Our target was tryptophanase from Mycolicibacterium fortuitum, or possibly just one domain of it. The site was a mostly helical surface, where leucines and aromatic side chains lay among positively charged residues. Each effect you'll see here was judged from the interface of a predicted complex, so structures and outcomes alike were computed, not measured.

The target sequence: MNRSLELSLAWDLVESATRYLSPETRAWLCAHIGAGELDTAIRTVLPRLAAHKAELPEGVVVGLQDWLRGYEGSA

The starting binder, an antibody Fv: VH: QVQLQQSAAELARPGASVKMSCKASGYIDTGSDAHWVKQRPGQGLEWIGYILPSINPAEYNQNFKDKTTLTADKSSSTAYMQLNSLTSEDSAVYYCARGLLPDRPEYWGQGTLVTVSA VL: DIVLTQSPASLAVSLGQRATISCRASESVSFAGFNLLNWFQQTPGQPPKLLIYGASKLESGVPARFSGSGSGTDFSLNIHPMEEDDTAMYFCQQGIIPQPTFGGGTKLEIK

Structure prediction before any mutation:
Amino acid sequence: MNRSLELSLAWDLVESATRYLSPETRAWLCAHIGAGELDTAIRTVLPRLAAHKAELPEGVVVGLQDWLRGYEGSA
Amino acid sequence: QVQLQQSAAELARPGASVKMSCKASGYIDTGSDAHWVKQRPGQGLEWIGYILPSINPAEYNQNFKDKTTLTADKSSSTAYMQLNSLTSEDSAVYYCARGLLPDRPEYWGQGTLVTVSA
Amino acid sequence: DIVLTQSPASLAVSLGQRATISCRASESVSFAGFNLLNWFQQTPGQPPKLLIYGASKLESGVPARFSGSGSGTDFSLNIHPMEEDDTAMYFCQQGIIPQPTFGGGTKLEIK
């Protein structure tokens, strides 16, 4: 997954999680995305989304699957 | 390769406290939660809680929130768990686990054996 | 909490044959089209080792003779062909946070 797509995914995940995040956690995530620490941001927000069984837009789900596949292929 | 090194076995008396550590030997992303798991001899696995070293507070299994305190040192990639008011039911191996991916803990420590005896 | 029920509790399989272990969840473990269901192997005195994640994805370094299947609430771990090194306890685990839970385990032995 290229950096532009990963950036979009990170923002989309944070937006999907907004109602479940404390203001402090959301600010932390936004700061990391703004700093280009995209893996960190995605890795932090995903468990919070899963805990609430958040419904994600179909395009976000596809992007997330591509992101996870990148880890399976990087050895 | 990443390895999680846990602190040495503990022998303690009822009513005491113990604090154990879990340190990564390589790079682990700061967004990776540190999970703690209990296993009594011959029994299954119980999840205790997790902490994200960069963000407090920790999250706990309800059954452990009065028994345990999770802390972390983000600068050293070390997670800590303190067990309080020990009883014989706390005698177990305690594992830490961390992952590169949020849905799967890929790395496990070797475990810390806690033995509580009168 | 989501309860994971494994069956059988114990299984003996001849070398080269197929071992099948089942895991049933008390409610769906799906999130965003992913099944947050993992399988672990544990040898006595050792920490758990991740084998399968997302119900069917093989963890890096795990032999292809291990496979997982299922969705929603019903999942299986398959080992084919069975080898001596596969004698261990096997656990399923669901990753719906904040309350991850583990199955009770299945002891797998060579017949």

Binder residues carry VH or VL, while residues without a prefix belong to the target. Numbering runs sequentially along each chain, without an antibody scheme.

At the outset, VL F31 and VL F34 lay against the target's leucines, VH S54 and VH I55 rested on W28, and acidic side chains paired with R43, R48 and K53. Each step was made from, and compared with, the best design so far, which I'll call the reference.

## Step 1: VH S54A

The predicted interaction between the target and the VH S54A variant was essentially unaffected. In CDR-H2, serine and alanine both rested against W28, suggesting that the hydroxyl added little. The starting design remained the reference.

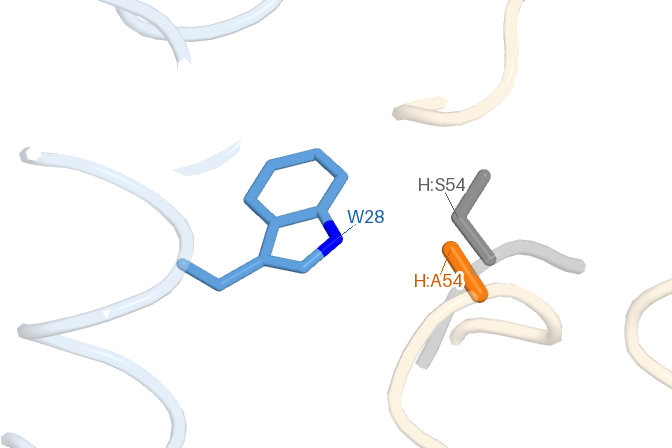
VH S54A beside W28, with the old side chain gray, the new one orange and the target's residues blue. Only one of the repeated predictions is pictured each time, with dashes for its possible hydrogen bonds; the text follows the consensus of the predictions, so the two can differ.

## Step 2: VH D29N, VH I55V, VL L36S

These substitutions reduced predicted affinity and were dropped. VH D29, in CDR-H1, had made a salt bridge to R43 and a hydrogen bond to T40; VH I55 had touched W28, and VL L36 had grazed A50. The variant could not be placed reliably, so blaming the lost charge or the smaller side chains would be a guess.

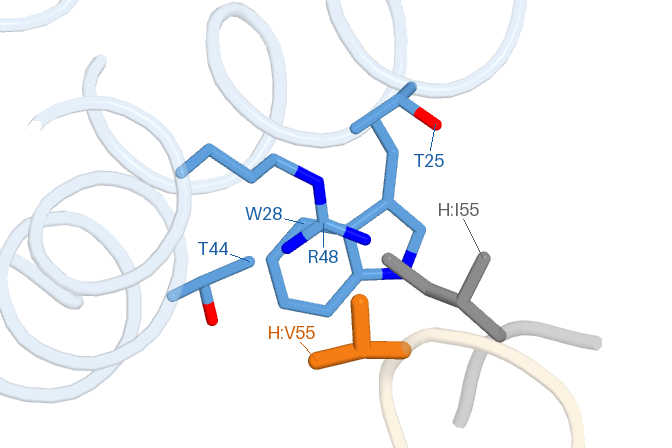
VH I55V with T25, W28, T44 and R48.

## Step 3: VH D29Y, VL F31D, VL F34P

Relative to the reference, this trio made a far poorer predicted binder, which was discarded. In CDR-L1, VL F31 had covered L49, A50 and L56, and VL F34 had covered L64, Q65 and L68. No dependable binding arrangement emerged, but removing two rings from a hydrophobic surface, along with the charge facing R43, was plausibly costly.

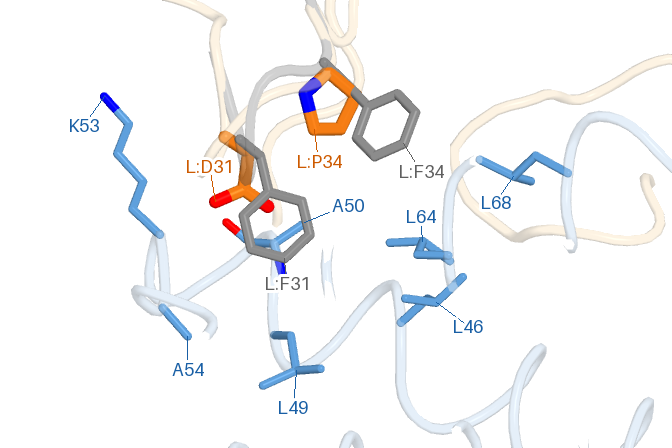
VL F31D and VL F34P, overlaid on the earlier pose, near L49, A50, L64 and L68.

## Step 4: VH P102L

When VH P102L was introduced, the modelled complex was tighter, and this became the reference. The CDR-H3 proline had contacted L46 and P47, whereas leucine contacted only L46, so the contacts alone didn't explain the gain. Perhaps a larger, more flexible hydrophobic side chain fitted better.

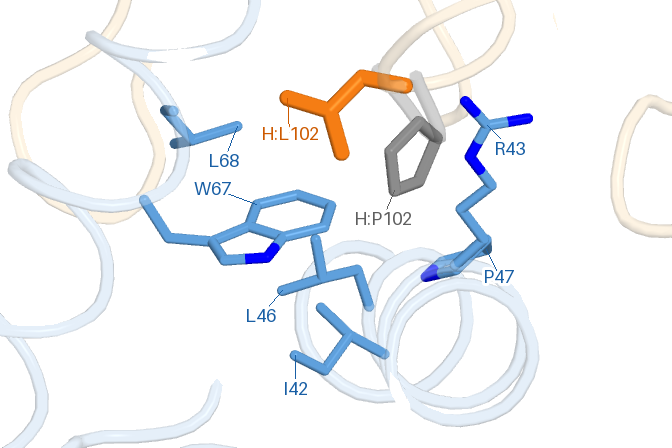
VH P102L among R43, L46, P47, W67 and L68.

## Step 5: VH I55R, VL F31N, VL I96M

With these engineered in, the target was predicted to find the binder a far looser partner, and none was kept. The residues replaced had lain against W28, against L49, A50 and L56, and lightly against A50 and A51, respectively. The new pose was uncertain, though putting polar groups at two hydrophobic contacts was a likely cause.

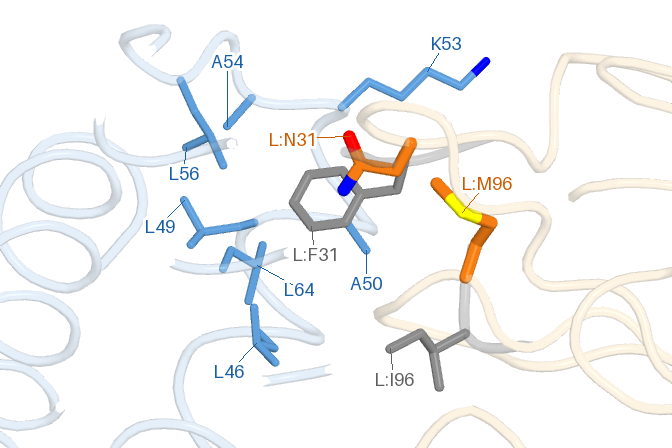
VL F31N and VL I96M, overlaid on the earlier pose, near L49, A50, K53 and L56.

## Step 6: VH G31A, VL F31W, VL G33F

The binder with these substitutions was expected to bind more avidly than the reference, and replaced it. VL W31 kept the phenylalanine's contacts, added L46 and K53, and hydrogen-bonded to the backbone of A54. Tryptophan offers both a broader ring and an NH donor that phenylalanine lacks.

Where glycine had only brushed Q65, VL F33 now lay across V61, L64, Q65 and L68. VH A31 turned faint contacts into packing against T40, R43 and T44. Filling these spaces apparently outweighed losing the VH L101 contact with L68 and the VL A32 backbone hydrogen bond to Q65, though no single substitution could take the credit.

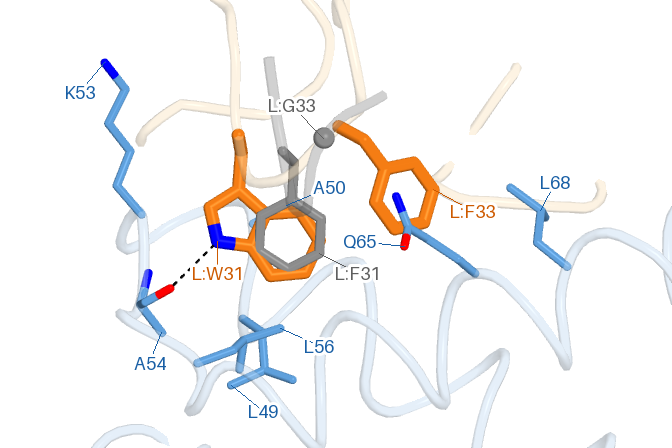
VL F31W and VL G33F with L49, K53, A54, L56, Q65 and L68.

## Step 7: VH L100G, VH D103N, VL I97E

The computed interaction between the target and this variant benefited, and all three substitutions were carried forward. In CDR-H3, VH G100 lost a backbone hydrogen bond to R43 and VH N103 loosened its contact with P47. In CDR-L3, VL E97 gave up the isoleucine's contact with K53.

Elsewhere, VL F34 picked up L64, but VH D33 lost its salt bridge to R48 and VH I55 left T25. With mostly losses, the contacts didn't explain the improvement.

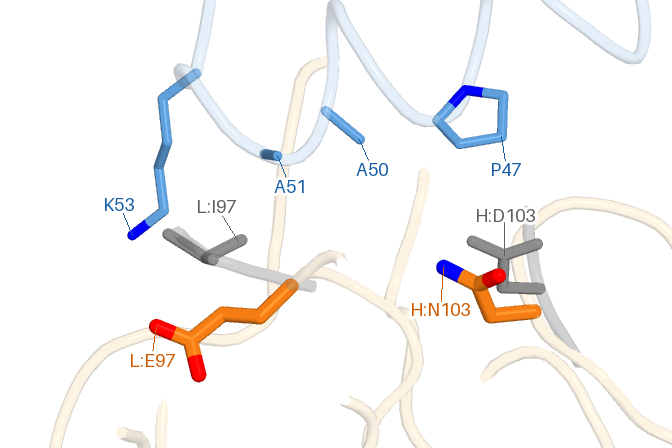
VL I97E and VH D103N near P47, A50, A51 and K53.

## Step 8: VH D29S, VH S54E, VH P57D

These substitutions lowered predicted affinity, so the reference stood. In CDR-H2, VH E54 stayed on W28 and VH D57 gained hydrogen bonds to S22 and T25; salt bridges to R48 and K53 also returned elsewhere. However, serine could not keep the salt bridge to R43, and some packing on P47, A50 and L64 disappeared. Those losses may have mattered more than new polar bonds, which compete with water.

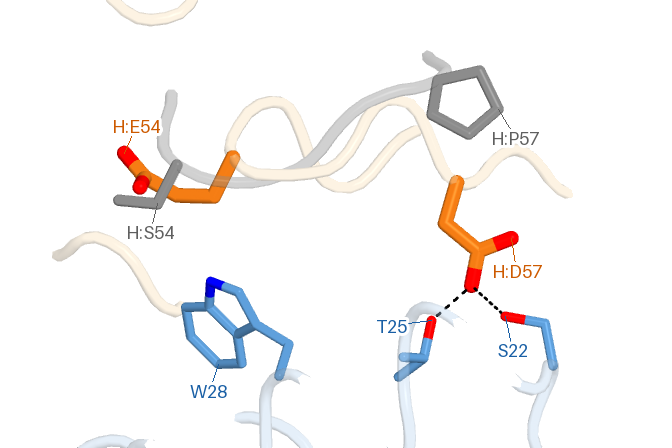
VH P57D and VH S54E beside S22, T25 and W28.

## Step 9: VH I55M, VL W31F, VL I96L

Compared with the reference, this set made a poorer predicted binder and was left behind. VH M55 still rested on W28, but VL F31 lost L46, K53 and the hydrogen bond to A54. VL L96 kept A50 while losing K53 and a backbone hydrogen bond with A51. The thinner coverage of this stretch probably contributed.

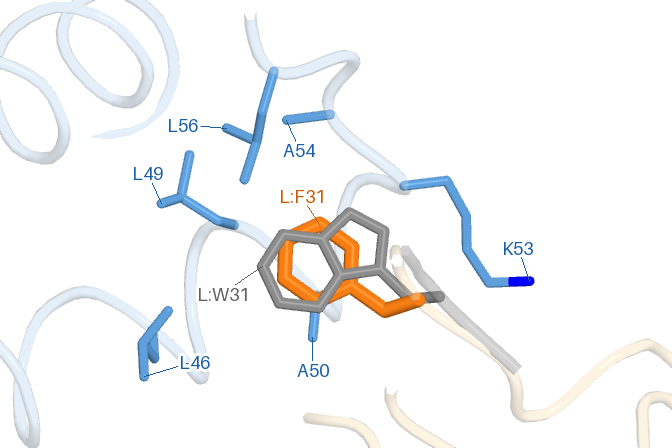
VL W31F with L46, L49, A50, K53, A54 and L56.

## Step 10: VH I55R, VL F34Y, VL I96V

When these were introduced, the modelled complex was far weaker, and the reference stayed. VL Y34 left L64 and L68 and merely grazed E72, perhaps because its hydroxyl suited the leucines poorly. VL V96 traded A50, K53 and its backbone hydrogen bond for packing on A51. VH R55 still touched W28, but brought positive charge to an already basic site.

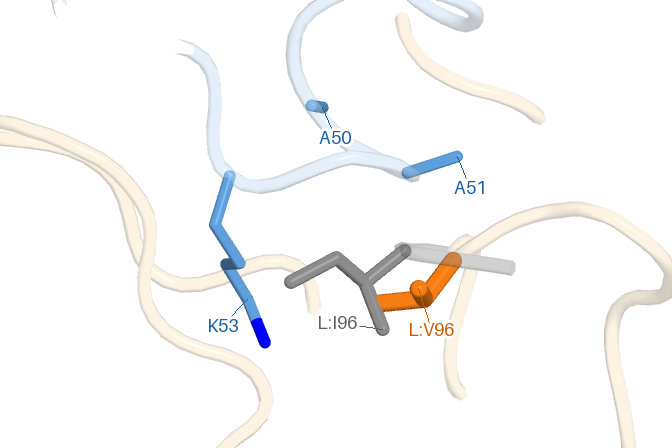
VL I96V beside A50, A51 and K53.

## Step 11: VH L101I, VL F33S, VL P98A

With these built in, the target was expected to find the binder a looser partner, so they were dropped. The small, polar VL S33 held none of the ring's contacts with V61, L64, Q65 and L68, a plausible source of the loss. VH I101 kept W67 and Y71 but exchanged R43 for L68, and VL A98 scarcely reached A51, where proline had packed.

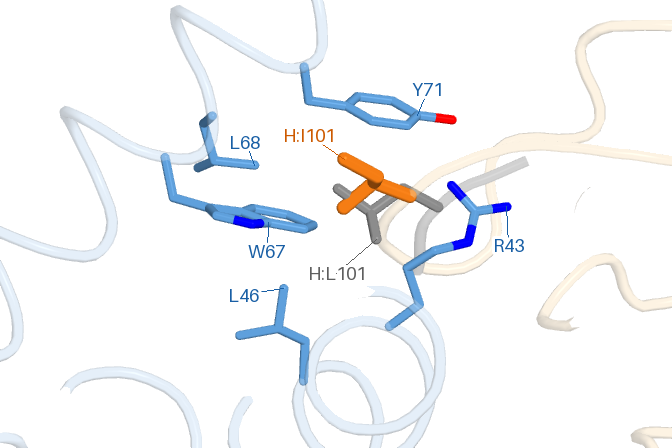
VH L101I among R43, L46, W67, L68 and Y71.

## Step 12: VH Y50R, VH L101V, VL W31F

This variant was predicted to bind far less avidly than the reference and was discarded. VH Y50 had made no lasting contact, but arginine there sat near R48, where the like charges probably repelled. VH D29 likewise approached D39. The shorter VH V101 kept Y71 but lost R43 and W67, while VL F31 lost L46 and the hydrogen bond to A54.

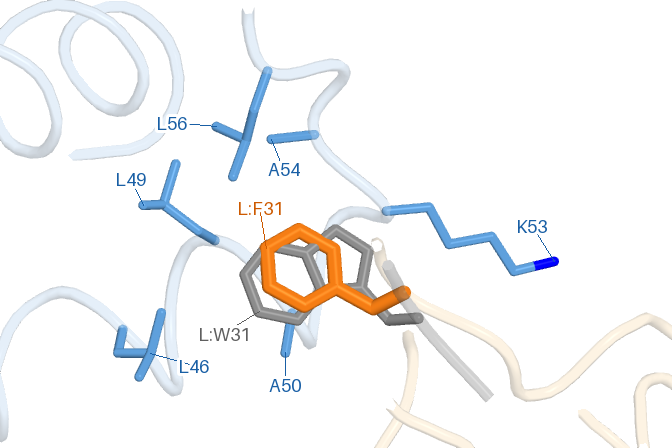
VL W31F beside L46, L49, A50, K53, A54 and L56.

## Step 13: VH I55R, VL S28G, VL F34N

The predicted interaction with this variant suffered badly, leaving the reference in place. VL N34 lost L64 and hardly reached L68, and its neighbour VL F33 came away from L64, Q65 and L68, suggesting that the two rings had supported each other. VH R55 no longer held W28. VL G28 kept the hydrogen bond to K53, which ran through the backbone.

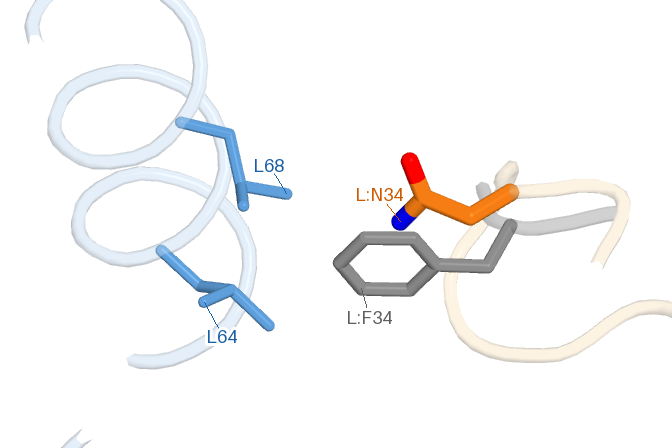
VL F34N beside L64 and L68.

## Step 14: VH A31H, VH L52G, VL S28D

These substitutions were about neutral for predicted affinity and were not adopted. VH H31 settled against T40 and R43, which alanine by then touched only lightly, yet brought no clear net gain. VH position 52 made no stable contact before or after, and VL D28 preserved the backbone hydrogen bond to K53.

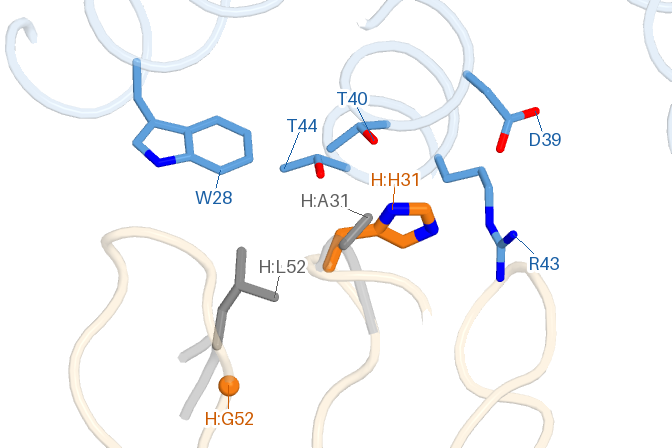
VH A31H and VH L52G with W28, D39, T40, R43 and T44.

## Step 15: VL I96L

Relative to the reference, VL I96L made a roughly equivalent predicted binder and was not kept. Leucine maintained packing on A50 and K53, though the backbone hydrogen bond with A51 went, and VH L101 gained L46. This suggested that the loss in step 9 came from the other substitutions, or from the combination.

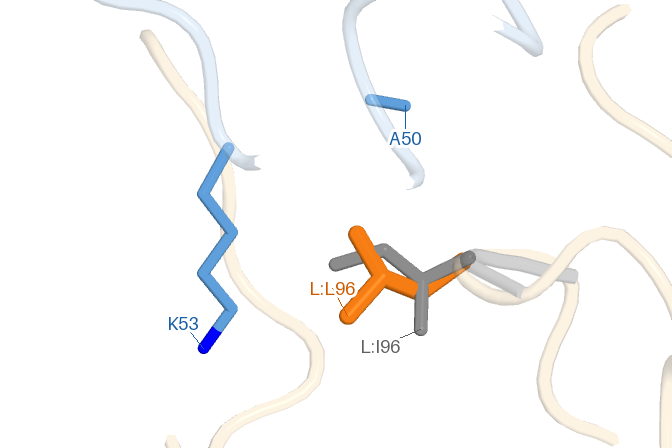
VL I96L beside A50 and K53.

## What this target wanted

The best design came from step 7. It combined VH G31A, VH L100G, VH P102L and VH D103N with VL F31W, VL G33F and VL I97E. It was predicted to bind far better than the start, with moderate confidence in the modelled interface.

Its sequence: VH: QVQLQQSAAELARPGASVKMSCKASGYIDTASDAHWVKQRPGQGLEWIGYILPSINPAEYNQNFKDKTTLTADKSSSTAYMQLNSLTSEDSAVYYCARGGLLNRPEYWGQGTLVTVSA VL: DIVLTQSPASLAVSLGQRATISCRASESVSWAFFNLLNWFQQTPGQPPKLLIYGASKLESGVPARFSGSGSGTDFSLNIHPMEEDDTAMYFCQQGIEPQPTFGGGTKLEIK

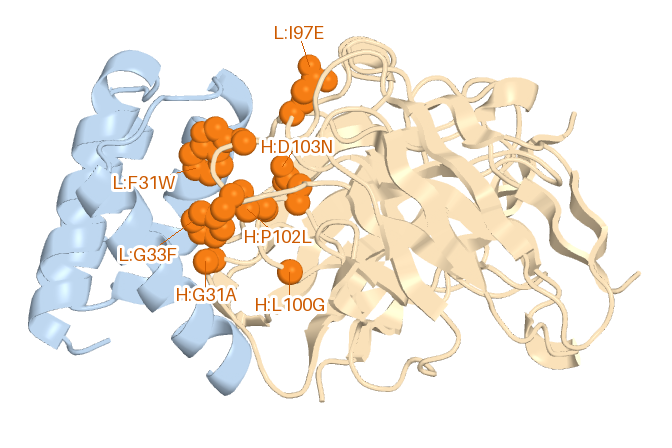
The whole final complex, with the target pale blue, the binder pale orange and side chains that differ from the start as orange spheres.

So what did the predictions favor? They favored large aromatic side chains in CDR-L1: tryptophan at VL 31, reaching from L46 to L56 and bonding to the A54 backbone, and phenylalanines at VL 33 and VL 34 over L64 and L68. They also favored leucines in CDR-H3, with VH L101 on W67 and Y71 and VH L102 on L46 and P47. Only VH P102L showed its benefit in isolation.

Around that core, the favored design kept an acid at VH 29 facing R43, a salt bridge from VL K57 to E72, and isoleucine at VH 55 on W28. VH 54 tolerated alanine, and VL 96 tolerated leucine. Judging from substitutions made in groups, the predictions argued against shrinking the CDR-L1 rings or swapping them for polar residues, removing the charge at VH 29, and placing arginine at VH 50 or VH 55.